Mutational analysis of a minibinder against a heat-shock protein

The target was a heat-shock protein from the NPAAA clade, or possibly one domain of it: MIREAENYRIEDEKFLRKANVMNALDLCVYKMKNALKNKEVKVKLSSKEKDRIDREITKATDLLDSAQQREIDVLENHLKELESSIFQQIIGRYV

The starting design was a minibinder of 91 residues: MDELLEIARELMRVLLDPGSSESDENRVAGKMRDFFVRQGLSEDDASRLVKVWVNRYRAAAKRFPNSPKLAEKMVQIMYNAGVAIVRATNQ

The predicted pose of the binder on its target:
Amino acid sequence: MIREAENYRIEDEKFLRKANVMNALDLCVYKMKNALKNKEVKVKLSSKEKDRIDREITKATDLLDSAQQREIDVLENHLKELESSIFQQIIGRYV
Amino acid sequence: MDELLEIARELMRVLLDPGSSESDENRVAGKMRDFFVRQGLSEDDASRLVKVWVNRYRAAAKRFPNSPKLAEKMVQIMYNAGVAIVRATNQ
Repeated sequence: MIREAENYRIEDEKFLRKANVMNALDLCVYKMKNALKNKEVKVKLSSKEKDRIDREITKATDLLDSAQQREIDVLENHLKELESSIFQQIIGRYV
Repeated sequence: MDELLEIARELMRVLLDPGSSESDENRVAGKMRDFFVRQGLSEDDASRLVKVWVNRYRAAAKRFPNSPKLAEKMVQIMYNAGVAIVRATNQ
């Protein structure tokens, strides 16, 4: 009884954490799409940066399509990679 | 954004109701897709986002069918994510 109730709570928290990671990846995708669409941001991006953003959009979108079947660590690592690579490098160029 | 919260609640209600049909899910998904298009997402982006979200929250409904507190947390998570996406899309 007590162990079963604790297992439900653990599974609830794990599910909430995974949902939040997936939602953060959703937001990353739409921020990247906006960088390619917004005229003031787009003109500041090099062709290599645009190509990289396009590839990262595709990768994150494919990851999200299969996110149900993936370990949360895979999703979290990809989120960390996007934040350190695309968002740090792109944000740094506009500072 | 009251509209998005109402749609998110309706979606979660439909996903949790064993008497609901795929037609019911598609109707509510259509409301959400139309909402995001009105907020500035392309039709393709809105369709993909909603398709991914329906699959995500259907899995939640099947995993935790008798947890009203979790269902409300899922609605709030969905709502907050949608607000963030709309704001990011319009910047």

The site was a largely helical surface of the target, running from a hydrophobic patch at F15 and L16, through the polar N23 and D26, to L27, Y30 and K33. The binder met it mainly with helices 3 and 4. All structures and outcomes reported here were computed, and they remain plausible predictions that no measurement has confirmed. Each variant was made from the running best, initially the starting design.

1. R48E+L49N altered helix 3, where R48 lay against target T61 and formed a salt bridge with target D65, and L49 grazed target D26. Predicted affinity fell sharply. The variant could not be placed reliably on the target. Charge repulsion from D65 or the loss of a hydrophobic side chain at position 49 may have been responsible, but the mutations were not separated.

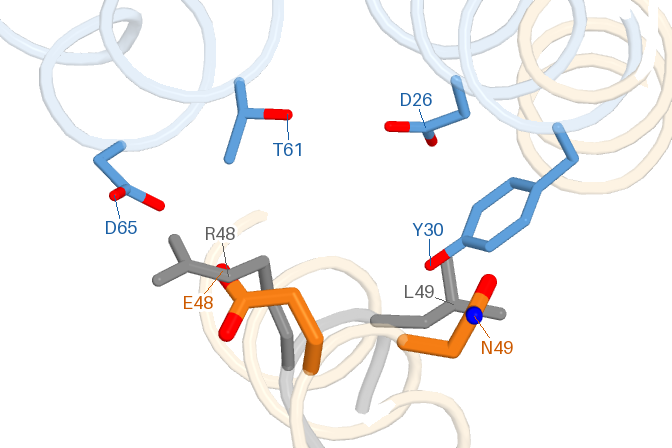
R48E+L49N overlaid on the earlier pose, with old side chains in gray, new ones in orange, and target D26, Y30, T61 and D65 in blue. Only one of the repeated predictions is pictured each time, with dashes for its possible hydrogen bonds; the discussion ignores those that don't recur across predictions.

2. D45I+R56Q replaced two charged residues of helix 3. D45 had touched target Y30 and paired with target K33, while R56 had contacted target M22, hydrogen-bonded to N23 and paired with D26. The mutations were predicted to make the design bind far worse. No dependable complex emerged, plausibly because both replacements removed charges that complemented the target.

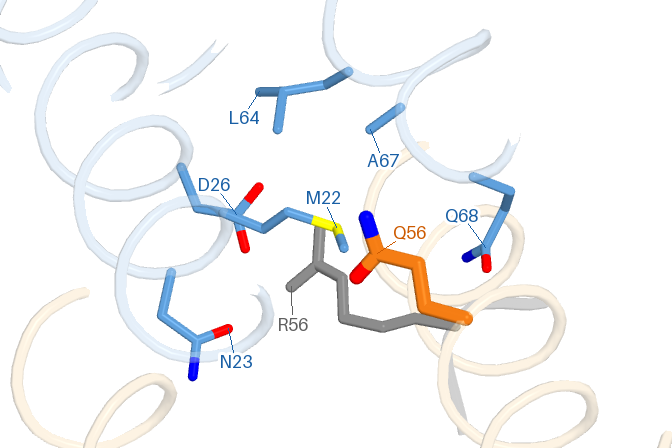
R56Q overlaid on the earlier pose, near target M22, N23 and D26.

3. L49E+I85Y changed the leucine bordering target D26 and a helix 4 isoleucine resting on target Y30. This variant was expected to bind much less tightly than the running best. Its position on the target was uncertain. Glutamate may have been repelled by D26, or tyrosine may have been too large for the space beside Y30.

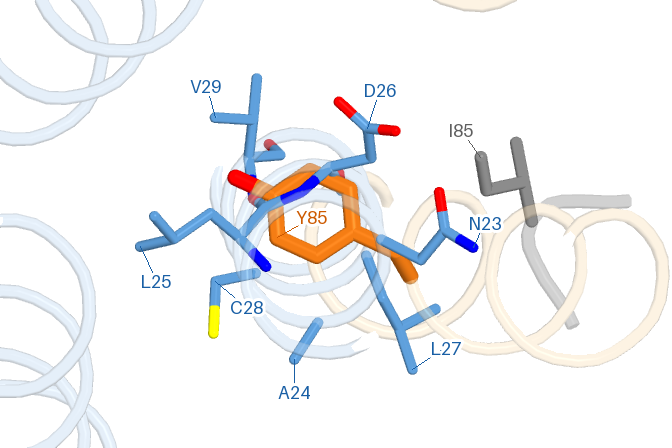
I85Y overlaid on the earlier pose, near target N23, D26 and L27.

4. D45G removed only the helix 3 side chain that met target Y30 and K33. The computed consequence for complex formation was a large loss. No reliable contacts could be assigned. The aspartate's packing and charge probably helped to seat the binder, although glycine may also have loosened the helix.

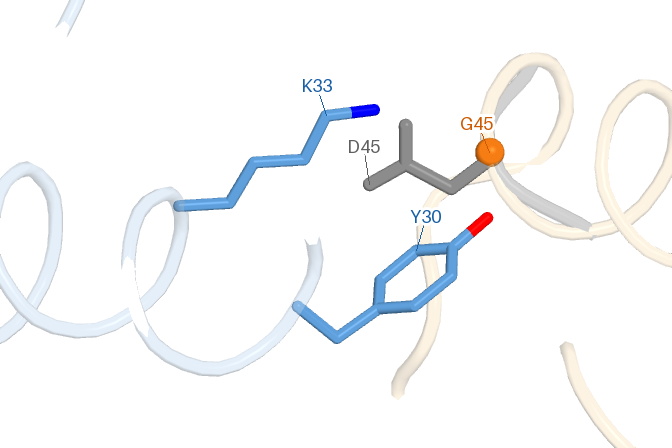
D45G overlaid on the earlier pose, beside target Y30 and K33.

5. R63Q+M78Q replaced a helix 3 arginine that only brushed target E11 and a helix 4 methionine with no consistent target contact. The modelled association was stronger than in the running best, and both mutations were carried forward. Q63 hydrogen-bonded to target D12 and lay against F15, while Q78 hydrogen-bonded to target N23. Binder A59, M74 and I77 gained contacts with target F15, A19 and L16, respectively, although binder W53 lost its hydrogen bond to target D26. The amides appeared well matched to their polar partners, but neither could be credited alone.

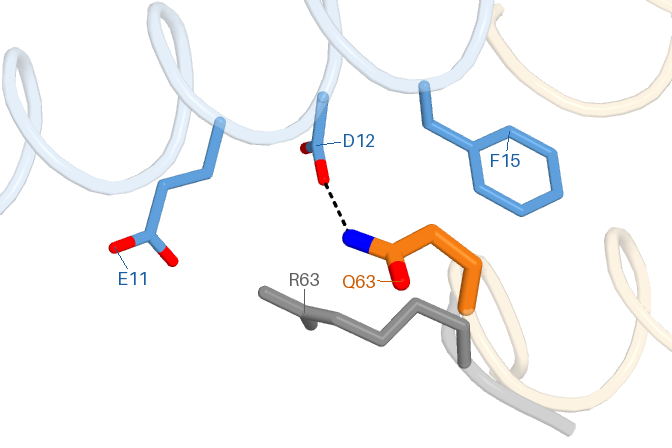
R63Q beside target E11, D12 and F15.

6. A88V enlarged a helix 4 residue that shared a backbone hydrogen bond with target N34. With this mutation, binding was predicted to be far poorer. The complex had no trustworthy arrangement. Since a backbone bond needs no particular side chain, the branched valine more likely crowded the target or strained the helix.

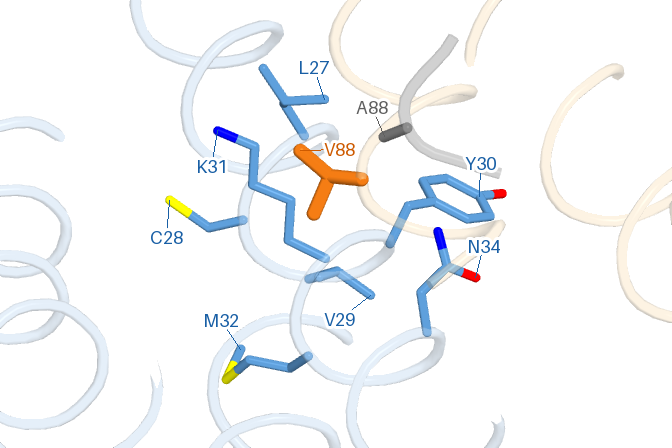
A88V overlaid on the earlier pose, near target Y30, K31 and N34.

7. A81E introduced a charge in helix 4 where alanine had sat against target N23. Computed affinity dropped steeply. No convincing placement was found, perhaps because a space suited to a methyl group could not take a long acidic side chain, particularly near target D26.

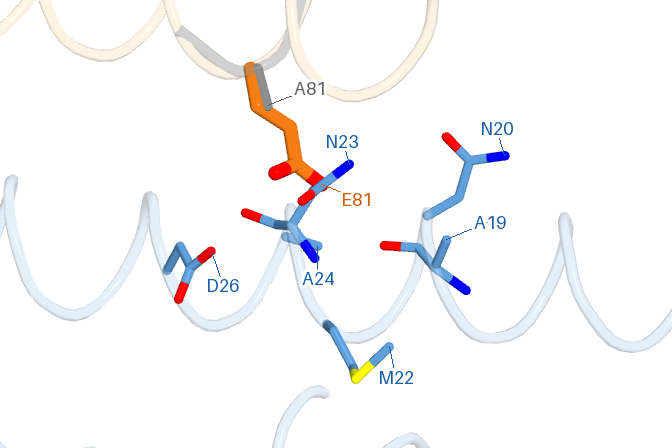
A81E overlaid on the earlier pose, near target N20, N23 and D26.

8. I77F replaced a helix 4 isoleucine that touched target L16 and N20. The mutation was predicted to make the design bind much worse. F77 kept the contact with L16 but not N20, and binder M74 lost L16, although binder W53 regained its hydrogen bond to target D26. The rigid ring apparently fitted poorly and disturbed neighbouring packing.

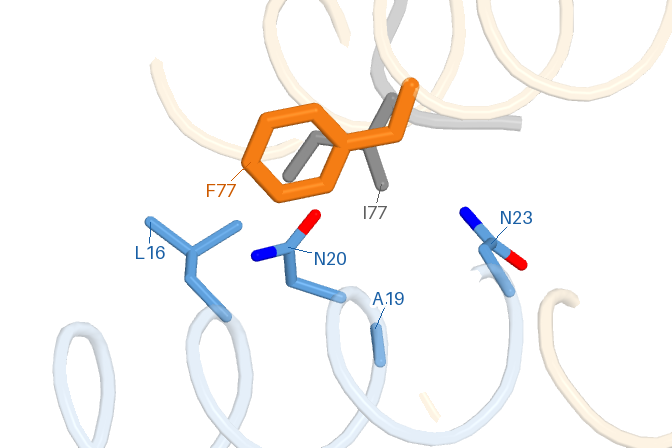
I77F beside target L16, A19, N20 and N23.

9. M74F replaced the helix 4 methionine lying on target L16 and A19. This variant was expected to bind far more tightly than the running best, and it took that place. F74 reached target F15 as well as L16 and A19, and the hydrogen bond from binder W53 to target D26 returned. A broad aromatic ring probably covered the hydrophobic patch more fully than the flexible methionine had.

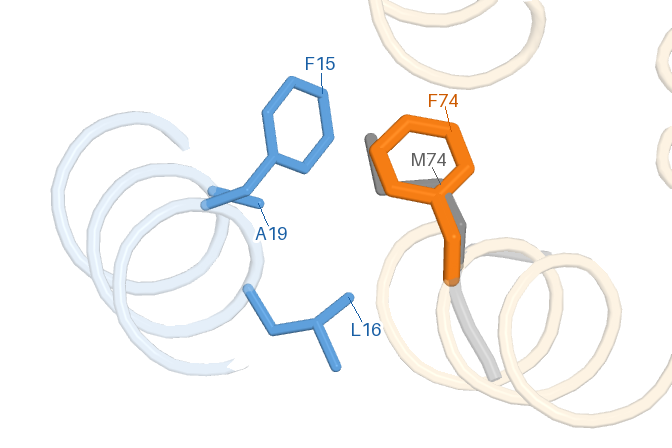
M74F beside target F15, L16 and A19.

10. R48G removed the helix 3 arginine that touched target T61, hydrogen-bonded to its backbone and paired with target D65. The predicted effect on complex formation was negligible, and the running best was retained. G48 made no lasting target contact. The arginine's interactions thus seemed dispensable, as often happens when water competes for polar partners.

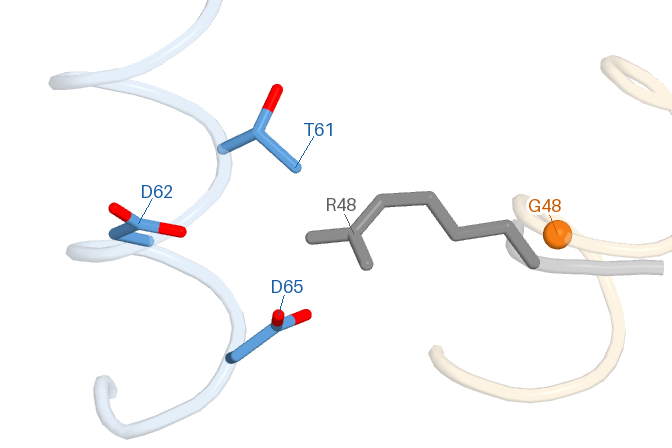
R48G near target T61, D62 and D65.

11. L15A shortened a leucine in binder helix 1 that had no regular contact with the target. The modelled association was about as strong as in the running best, and the mutation was not kept. A15 likewise stayed off the target, which probably explained the indifference, although binder L49 picked up a contact with target D26.

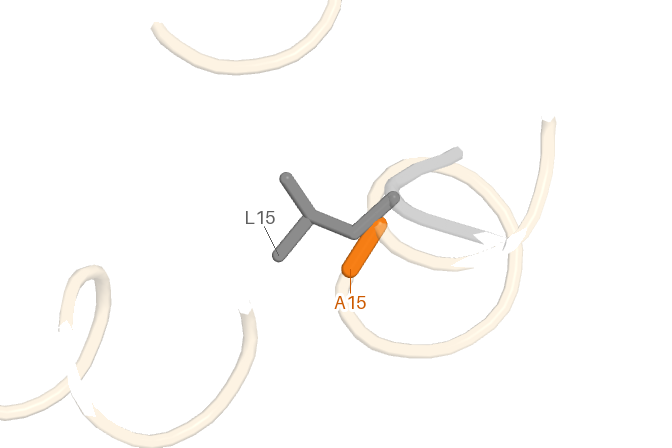
L15A, with no target residue close enough to be drawn.

12. L49D placed an acid in helix 3 where leucine now rested on target Y30. With this change, binding was expected to be much poorer. The binder could not be positioned with confidence. Loss of packing on the tyrosine and a negative charge near target D26 were plausible causes, consistent with the earlier double mutants containing L49N and L49E.

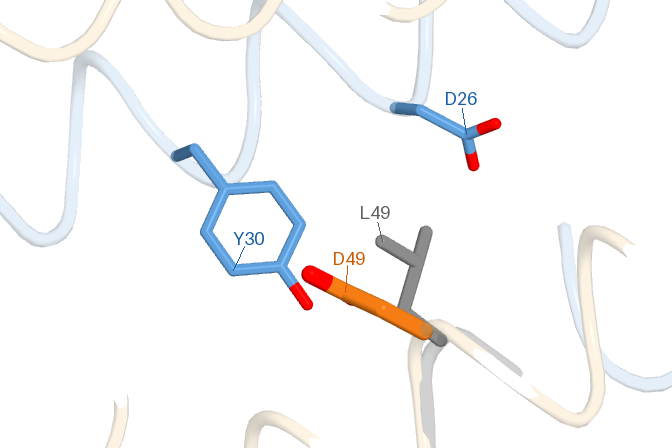
L49D overlaid on the earlier pose, near target D26 and Y30.

13. R48G+L49H removed the arginine facing target T61 and D65 and exchanged the leucine on target Y30. Predicted affinity stayed roughly level, and neither mutation was adopted. G48 had no stable partner, but H49 still lay against Y30, suggesting that a ring could supply the packing needed there. Binder I77 gained a contact with target A19, and binder D45 lost its salt bridge to target K33, so that bridge alone seemed unlikely to explain the sensitivity of position 45.

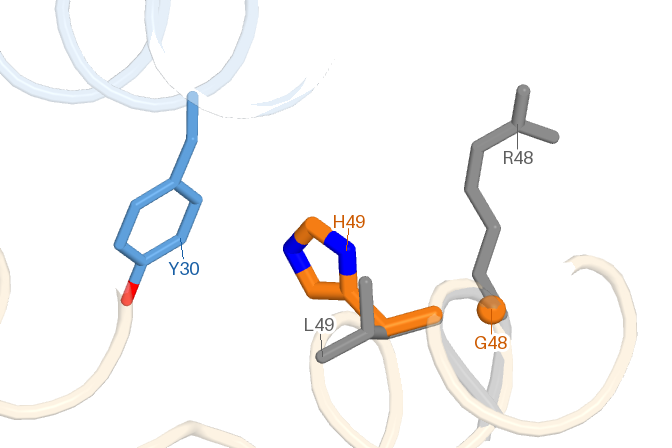
R48G+L49H beside target Y30, with the old binder overlaid on the new pose.

14. F74Y added a hydroxyl to the helix 4 ring covering target F15, L16 and A19. The design was predicted to bind much as before, and F74 was retained. Y74 touched the same residues, while a salt bridge between binder D45 and target K37 disappeared. The ring evidently mattered more than the presence of a hydroxyl.

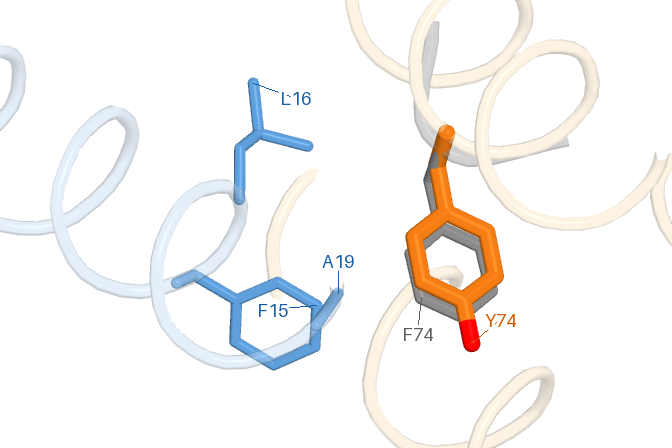
F74Y beside target F15, L16 and A19.

15. F74L exchanged that ring on target F15, L16 and A19 for a smaller aliphatic side chain. This variant was expected to bind less tightly than the running best. L74 held F15 and L16 but no longer reached A19. Elsewhere, binder R48 left target T61 and paired with D26, binder R56 met target A19, and binder D45 lost target K37. Like methionine, leucine seemed to span the patch less well than an aromatic ring.

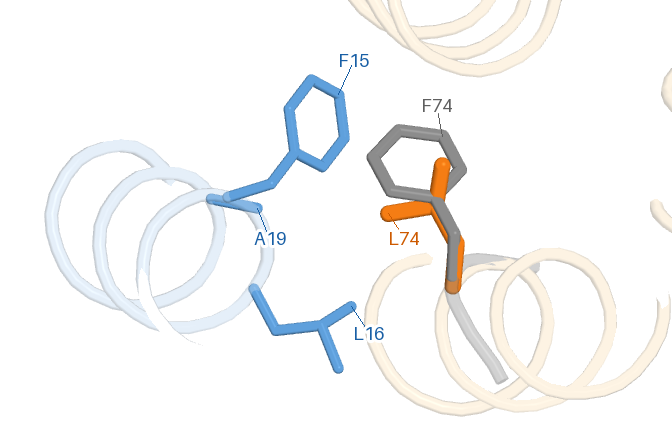
F74L beside target F15, L16 and A19.

16. A60S+Q78I changed a helix 3 alanine touching target F15 and the helix 4 glutamine hydrogen-bonded to target N23. The computed result for complex formation was a large loss. Neither new residue kept a steady hold on the target. Binder R48 left target T61 and approached the like-charged target K33, which lost its bridge to binder D45. New contacts from binder Y57 to target N23 and binder L70 to target L16 did not compensate. Each mutation probably mismatched its partner's polarity, although their shares of the loss were unknown.

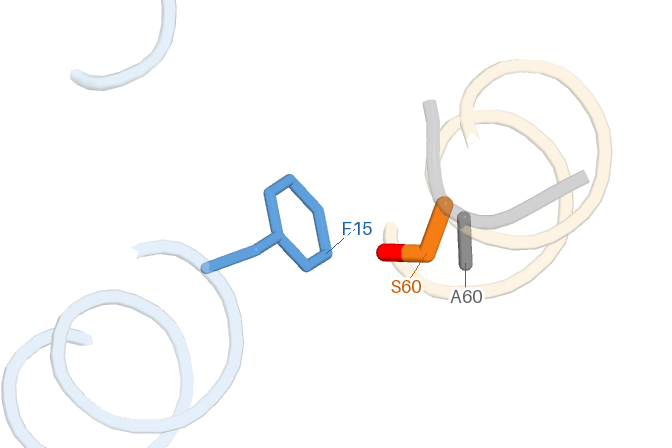
A60S beside target F15.

17. T89V replaced a helix 4 threonine that lay just within reach of target N34. The modelled association was stronger than in the running best, and the mutation was kept. V89 settled against target Y30, and binder Q91 gained backbone hydrogen bonds to target N34 and N38. Binder D45 lost its bridge to target K37, and binder R48 its hydrogen bond to target T61. Exchanging a hydroxyl for a methyl group probably suited the tyrosine ring and drew the binder's C-terminus closer.

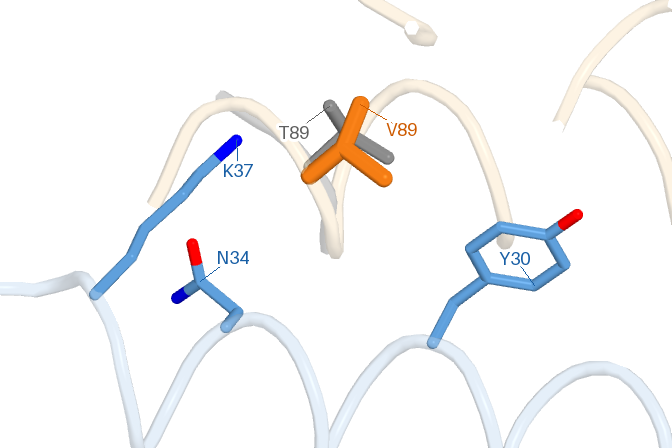
T89V near target Y30, N34 and K37.

The best design overall carried R63Q+M74F+M78Q+T89V and was predicted, with a confidently modelled interface, to bind far better than the starting design: MDELLEIARELMRVLLDPGSSESDENRVAGKMRDFFVRQGLSEDDASRLVKVWVNRYRAAAKQFPNSPKLAEKFVQIQYNAGVAIVRAVNQ

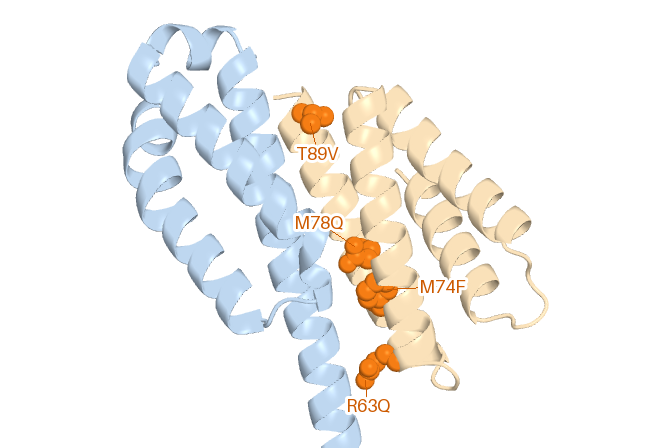
The whole final complex, with the target in pale blue, the binder in pale orange, and side chains that differ from the start as orange spheres.

Taken together, the predictions favored hydrophobic cover at both ends of the site and polar partners between them. Target F15, L16 and A19 were best served by an aromatic residue, phenylalanine or tyrosine, at binder position 74, with isoleucine beside it at 77. Around target Y30, the favored binder residues were aspartate at 45, valine at 89 and leucine at 49, where histidine was also tolerated alongside R48G. Glutamines at binder positions 63 and 78, introduced as a pair, supplied hydrogen bonds to target D12 and N23. Binder W53 and R56 engaged target D26, and binder A60 and I85 added packing, although none of these was tested alone. Binder R48 and L15 appeared dispensable. The predictions disfavored acids at binder positions 49 and 81, glycine at 45, and added bulk at the seemingly close-fitting positions 77 and 88.